# Shaping a nanobody against a Rickettsiaceae endonuclease

The target is an endonuclease from the Rickettsiaceae, and the sequence used here may be a single domain of it. The site considered spans a strand, nearby helical segments and adjoining loops, offering both side chains and exposed backbone to a binder.

Target sequence: MTFFVSCKFMKQPIVYIVTNKKNGILYTGVTSNLIKRVYQHKNDIIRGFSKKYNCKILVFYEIHETMNSVINREKQIKAGSRDKKIKLIEQTNINWDDLYNEIIL

Starting nanobody: EVQLVESGGGLVQPGGSLRLSCAASGFNFSIYHMSWVRQAPGKGLEWVADIGPSGKRIYYVDSVKGRFTISRDNAKKSLYLQMNSLRAEDTAVYYCARGKGPSPSVDNIDHRGQGTLVTVSS

Computed backbone of the complex, before any changes:
Amino acid sequence: MTFFVSCKFMKQPIVYIVTNKKNGILYTGVTSNLIKRVYQHKNDIIRGFSKKYNCKILVFYEIHETMNSVINREKQIKAGSRDKKIKLIEQTNINWDDLYNEIIL
Amino acid sequence: EVQLVESGGGLVQPGGSLRLSCAASGFNFSIYHMSWVRQAPGKGLEWVADIGPSGKRIYYVDSVKGRFTISRDNAKKSLYLQMNSLRAEDTAVYYCARGKGPSPSVDNIDHRGQGTLVTVSS
Repeated sequence: MTFFVSCKFMKQPIVYIVTNKKNGILYTGVTSNLIKRVYQHKNDIIRGFSKKYNCKILVFYEIHETMNSVINREKQIKAGSRDKKIKLIEQTNINWDDLYNEIIL
Repeated sequence: EVQLVESGGGLVQPGGSLRLSCAASGFNFSIYHMSWVRQAPGKGLEWVADIGPSGKRIYYVDSVKGRFTISRDNAKKSLYLQMNSLRAEDTAVYYCARGKGPSPSVDNIDHRGQGTLVTVSS
């Protein structure tokens, strides 16, 4: 009998963007557990920039097969203009809905 | 290993209905956006519908709105497409596809199945 869902299935490299409001401050991060990481943002457990600007709304994520791939993608997104980040968000999330309720099961 | 296996295709008259199914294995189905894409004879891939992990975010190409319904069952790791009021233009090979994120485009797809043929003809 297995104890848990394997850590392999819970550890997927994911790049994400959280914000404080529509067209607000954008924070880009990487995690291996998106649900846990967004929960931590929402409960002020993550210190620094995202806590300072109250970035708690998950507006974008992208799942990768490897940590190397997701780190490269994070760098690409962070290097892009604000307009490019907004375009990335709005291609599938025009209203900046909080995607957290979509990923919690 | 990621596997997506489509079924439910066939020959149907215009105005008829079909229900496509896709069995998924080898990955955590419940965290991915899933899509149906199709390829008509002699044409490129067209995305048709997309559904988010919880089933709350759903997208359709305009040509199928009101006629097609995408759904999923995360417990059974299955994706469905109910196709009603079928037209000759819907004739295509239909593919189950997995997306990297919430974008309903062919560029967001990282895996697809072998496809199931739907033929709408008198």

Residues are numbered sequentially along each chain, without an antibody numbering scheme. All structures are computer models, and all binding effects are predicted from them rather than measured.

In the starting model, the binder's CDR1 loop hydrogen-bonds to target Q12 and E102 through Y32 and H33. CDR2 reaches target T92, D97 and E102, while CDR3 meets the backbone of target I63 and pairs its own R98 with target E65. Each round modifies the current lead, initially this starting design.

## Round 1

Once I to M at position 31, R to Y at 57 and G to M at 101 are made, the binder is predicted to grip the target more loosely than the current lead does. Binder R57 originally bonds to the backbone of target T92, forms a salt bridge with D97 and rests against L99 and E102, whereas the other two positions make only glancing contact. Tyrosine cannot supply that charge, a plausible cost, but the variant has no reliable pose to confirm it.

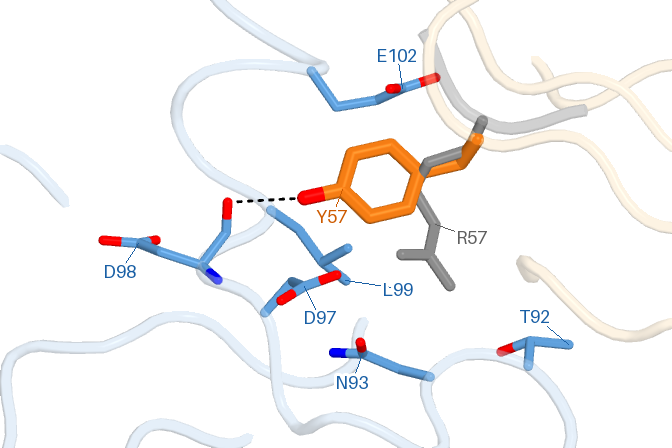
R to Y at position 57, with the old side chain gray, the new one orange, and target residues including T92, D97 and E102 blue. Only one of the repeated predictions is pictured each time, with dashes for its possible hydrogen bonds; the text goes by what most predictions agree on, which may be fewer bonds.

## Round 2

The variant with I to Q at position 31 and G to T at 101, set against the current lead, is a far weaker predicted binder. Binder I31 only grazes target Q12, Y61 and I63, and binder G101 grazes Y61 and E62. These slight contacts do not explain the loss, and the variant cannot be placed with confidence.

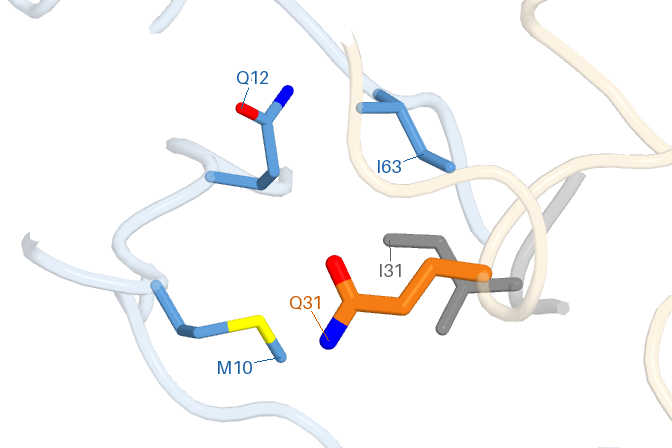
I to Q at position 31, beside target M10, Q12 and I63.

## Round 3

For S to F at position 30, R to H at 57 and K to R at 100, predicted binding gives a large advantage to the current lead. No dependable complex emerges. Histidine is shorter than arginine and mostly neutral, so it may fail to reproduce the links to target T92 and D97, although the other substitutions could share the blame.

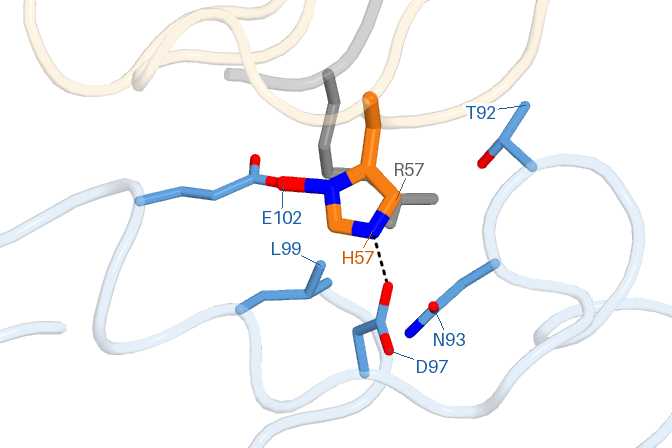
R to H at position 57, with target T92, D97, L99 and E102.

## Round 4

With I to L at position 31, G to R at 99 and K to R at 100, the binder is expected to hold far more loosely than the current lead, which remains the starting design. Binder G99 has no steady contact, but its neighbour K100 shares a backbone hydrogen bond with target I63. Adjacent arginines might disturb that pairing, though their placement is unresolved.

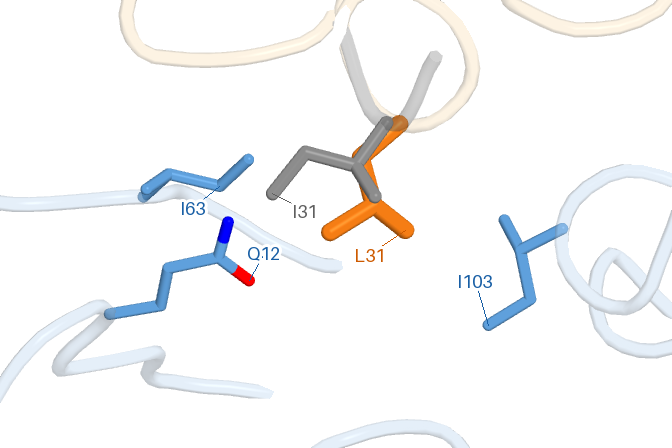
I to L at position 31, near target Q12, I63 and I103.

## Round 5

The variant combining H to P at position 33, G to T at 101 and H to R at 111 is a stronger predicted binder than the current lead. Proline gives up the hydrogen bond to target E102, but binder S54 gains bonds to that residue. Binder T101 packs against target F60 and E62, where glycine offered little surface, and binder R111 turns a marginal contact with target E65 into a salt bridge.

Added packing and complementary charge both plausibly help, though neither is isolated, and the same threonine was present in round 2. All three substitutions are carried forward.

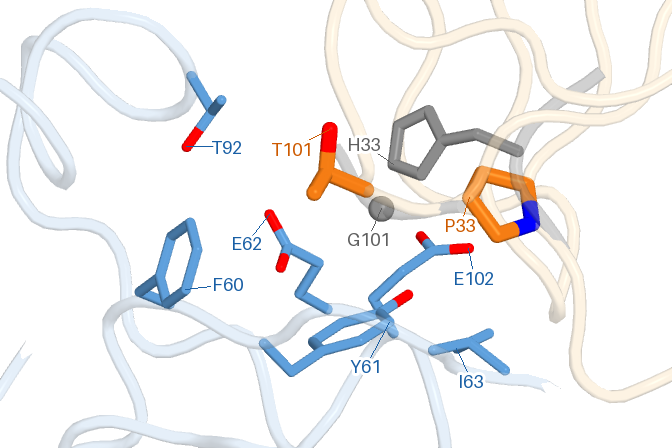
G to T at position 101 and H to P at 33, with target F60, Y61, E62, I63 and E102.

## Round 6

Weighing P to W at position 33, G to N at 52 and S to N at 54 against the current lead, the prediction strongly favors the lead. Binder N52 gains a hydrogen bond to target E102, and the bulky W33 makes little contact. Meanwhile, the backbones of binder G55 and K56 lose their bonds to E102. The loop may fit this glutamate less well, but gains elsewhere leave the size of the drop unexplained.

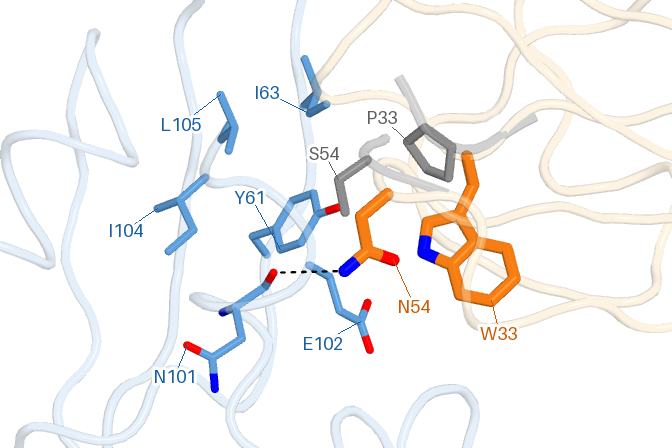
S to N at position 54 and P to W at 33, with target Y61, N101 and E102.

## Round 7

Once S to D at position 54, K to R at 100 and R to K at 111 are made, the modelled grip is far looser than the current lead's. Binder D54 replaces serine's hydrogen bonds with a negative charge beside target E102, although binder R57 gains a salt bridge there. Binder R100 keeps the backbone bond to target I63, while the shorter K111 loses the bridge to target E65. Poorer charge matching is a possible cause.

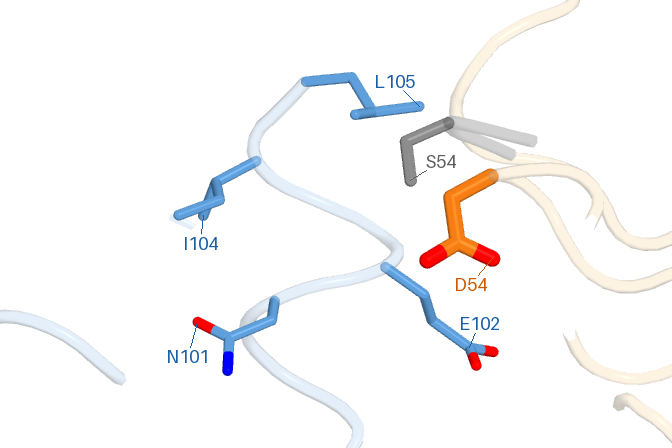
S to D at position 54, beside target N101, E102, I104 and L105.

## Round 8

The variant with I to V at position 31, S to I at 54 and Y to F at 59 is predicted to bind about as well as the current lead. Binder I54 trades hydrogen bonds for packing along target E102 to L105, while binder V31 and F59 make little or no contact. Nonpolar contact may offset the lost polar bonds. The lead is unchanged.

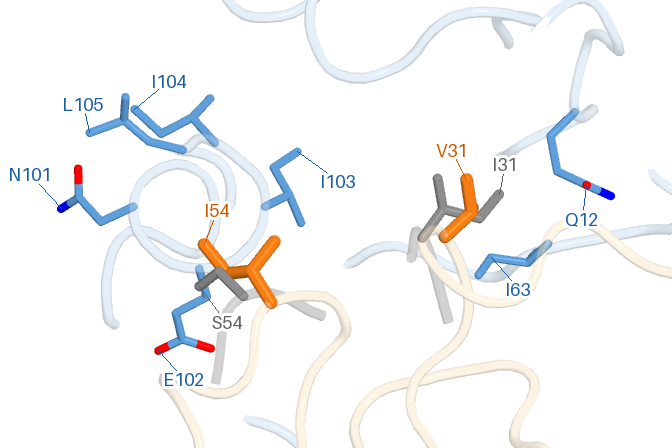
S to I at position 54 and I to V at 31, with target Q12, I63 and E102 to L105.

## Round 9

For N to L at position 28, I to E at 31 and S to L at 54, the computed binding advantage goes to the current lead. Binder L28 still only brushes target F9, and binder E31 gains a hydrogen bond to target Q12. Leucine at 54 lies along target E102 to L105 but loses most of serine's bonds, and binder R57 releases target N93. This mixed exchange gives no clear cause.

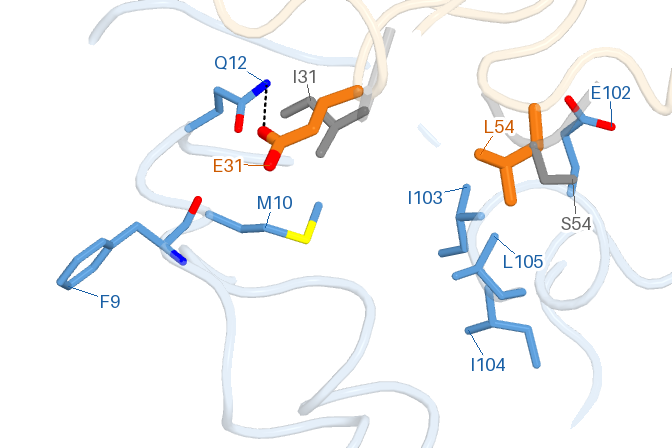
S to L at position 54 and I to E at 31, with target M10, Q12 and E102 to L105.

## Round 10

After Y to R at position 32 and G to K at 52, the binder is expected to grip far more loosely than the current lead does. Binder Y32 normally hydrogen-bonds to target Q12 and lies against I63, a double role suited to a ring with a polar tip. Losing it, or crowding CDR2 with lysine, could be responsible, but the pose is too uncertain to tell.

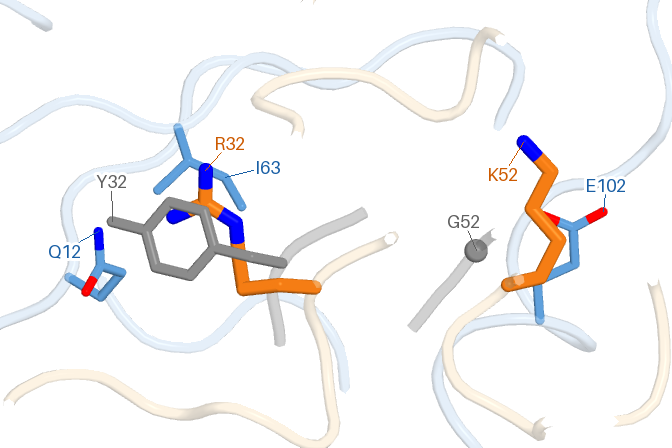
Y to R at position 32 and G to K at 52, with target Q12, I63 and E102.

## Round 11

The variant with K to R at position 56, P to M at 102 and R to H at 111 is, by prediction, roughly equivalent to the current lead. Binder position 102 exchanges contact with target Y61 for packing and a backbone hydrogen bond at T92, which binder Y59 also engages. However, binder H111 offers target E65 only a hydrogen bond, and binder positions 54 and 56 lose bonds to target E102. The changes appear to cancel, and none is adopted in this round.

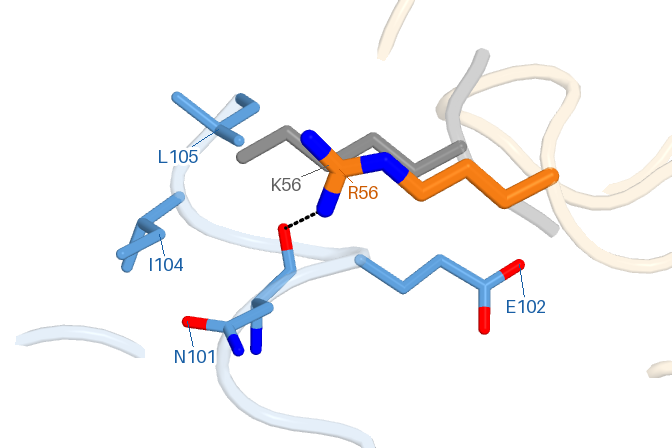
K to R at position 56, near target N101, E102 and L105.

## Round 12

Setting S to D at position 54 and P to M at 102 against the current lead, predicted binding favors the variant. The pose shifts: binder M102 packs against target T92 and bonds to it through its backbone, and binder R57 and Y59 add hydrogen bonds there. Binder D54 loses serine's bonds and sits near the like charge of target E102, but R57 forms a salt bridge with that glutamate.

Both substitutions are kept. Unlike in round 7, aspartate now comes with M102 and an intact R111, which may make its charge affordable.

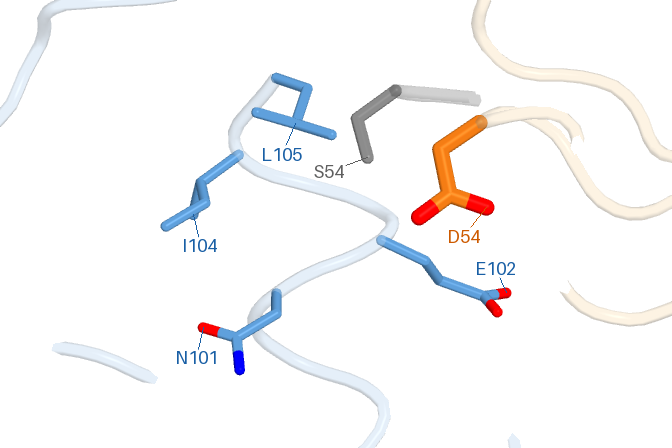
S to D at position 54, with target N101, E102, I104 and L105.

## Round 13

Once I to Q at position 31, G to L at 99 and D to S at 110 are made, the binder is predicted to grip more tightly than the current lead does. Serine removes a negative charge near target E65, and binder K100 gains packing against target E62. Binder Q31 gives up most of isoleucine's contact with target K8, F9, Q12 and I63, and binder L99 finds no steady partner. Relief of repulsion is a natural inference, though it is not tested alone. All three substitutions join the lead.

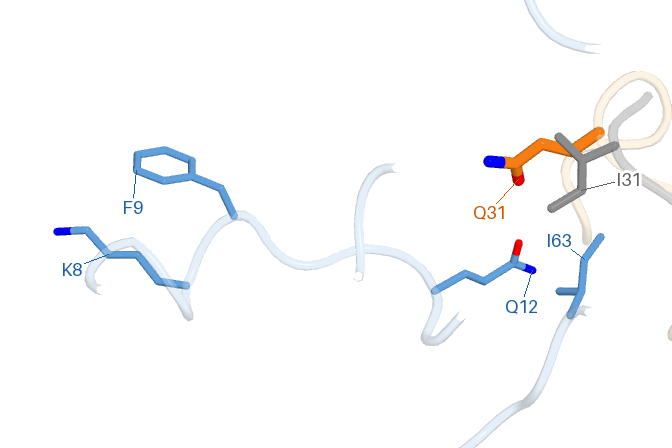
I to Q at position 31, with target K8, F9, Q12 and I63.

## Round 14

The variant with Y to R at position 59 and P to S at 104 is a weaker predicted binder than the current lead. Binder R59 still touches target T92 but lacks tyrosine's bond to its backbone, and binder M102 also loses its bond to T92. Serine forfeits proline's packing against target Q91 and may leave CDR3 more flexible.

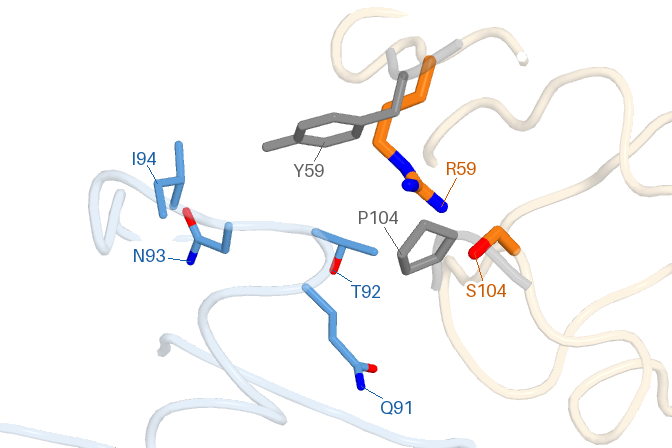
Y to R at position 59 and P to S at 104, beside target Q91 to I94.

## Round 15

For Y to V at position 32, M to L at 102 and S to H at 103, the current lead has a large advantage in modelled binding. Valine retains contact with target I63 but has no hydroxyl for Q12. Binder L102 scarcely reaches target T92, where binder R57 and Y59 also lose contacts. New packing by binder H103 against target Q91 and T92 apparently cannot compensate.

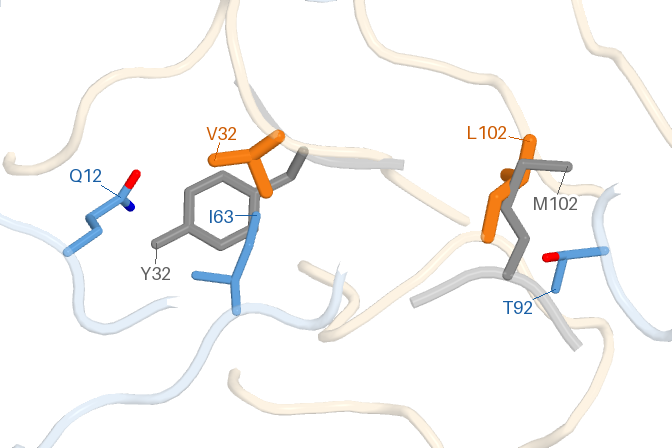
Y to V at position 32 and M to L at 102, with target Q12, I63 and T92.

## Round 16

With Y to A at position 32, P to H at 53 and R to E at 57, the expected grip is far looser than the current lead's. No trustworthy pose results, so any explanation is inferred. Alanine removes the ring serving target Q12 and I63, histidine replaces a proline resting on target E102, and glutamate reverses the charge that paired with E102.

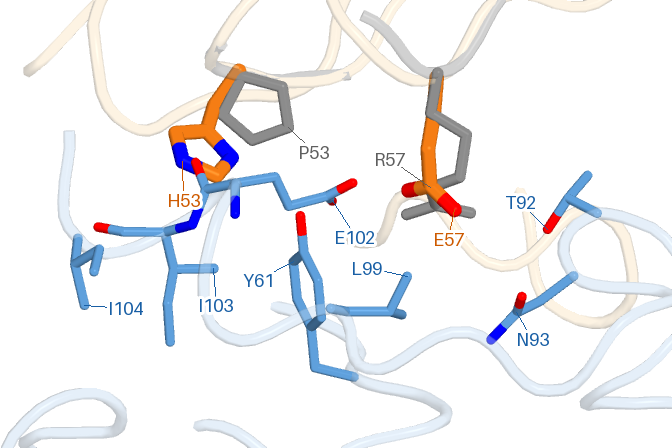
R to E at position 57 and P to H at 53, laid onto the earlier design's pose near target T92, L99 and E102.

## What the target favors

The best design is that of round 13, which accumulates the substitutions of rounds 5, 12 and 13 and is predicted to bind far better than the start.

Final nanobody: EVQLVESGGGLVQPGGSLRLSCAASGFNFSQYPMSWVRQAPGKGLEWVADIGPDGKRIYYVDSVKGRFTISRDNAKKSLYLQMNSLRAEDTAVYYCARLKTMSPSVDNISRRGQGTLVTVSS

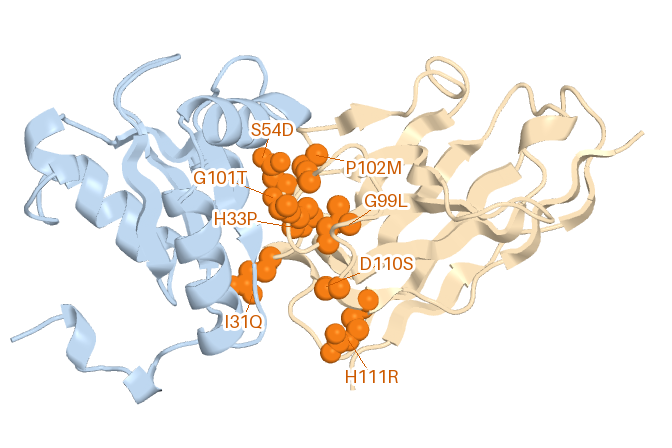
The final complex, with the target pale blue, the binder pale orange and side chains that differ from the start as orange spheres.

The predictions favor a binder that follows the target strand from F60 to I63, using the backbone of its K100 and the compact, polar T101. Beside it, target E65 is best matched by arginines at binder positions 98 and 111, with a neutral residue at 110. Target T92 gathers hydrogen bonds from binder R57, Y59 and the backbone of M102, while binder P104 covers target Q91. Binder R57 also supplies a positive partner for target E102, and binder Y32 provides a ring and hydroxyl for target I63 and Q12.

Every variant replacing binder Y32 or R57, or putting arginine at 100, has weaker predicted binding, as do those enlarging G52, so these changes are best avoided. Binder positions 31 and 54 are more accommodating. Because no substitution is tested alone, these preferences depend on context: binder Q31, D54 and T101 each appear both in a much poorer variant and in the final design.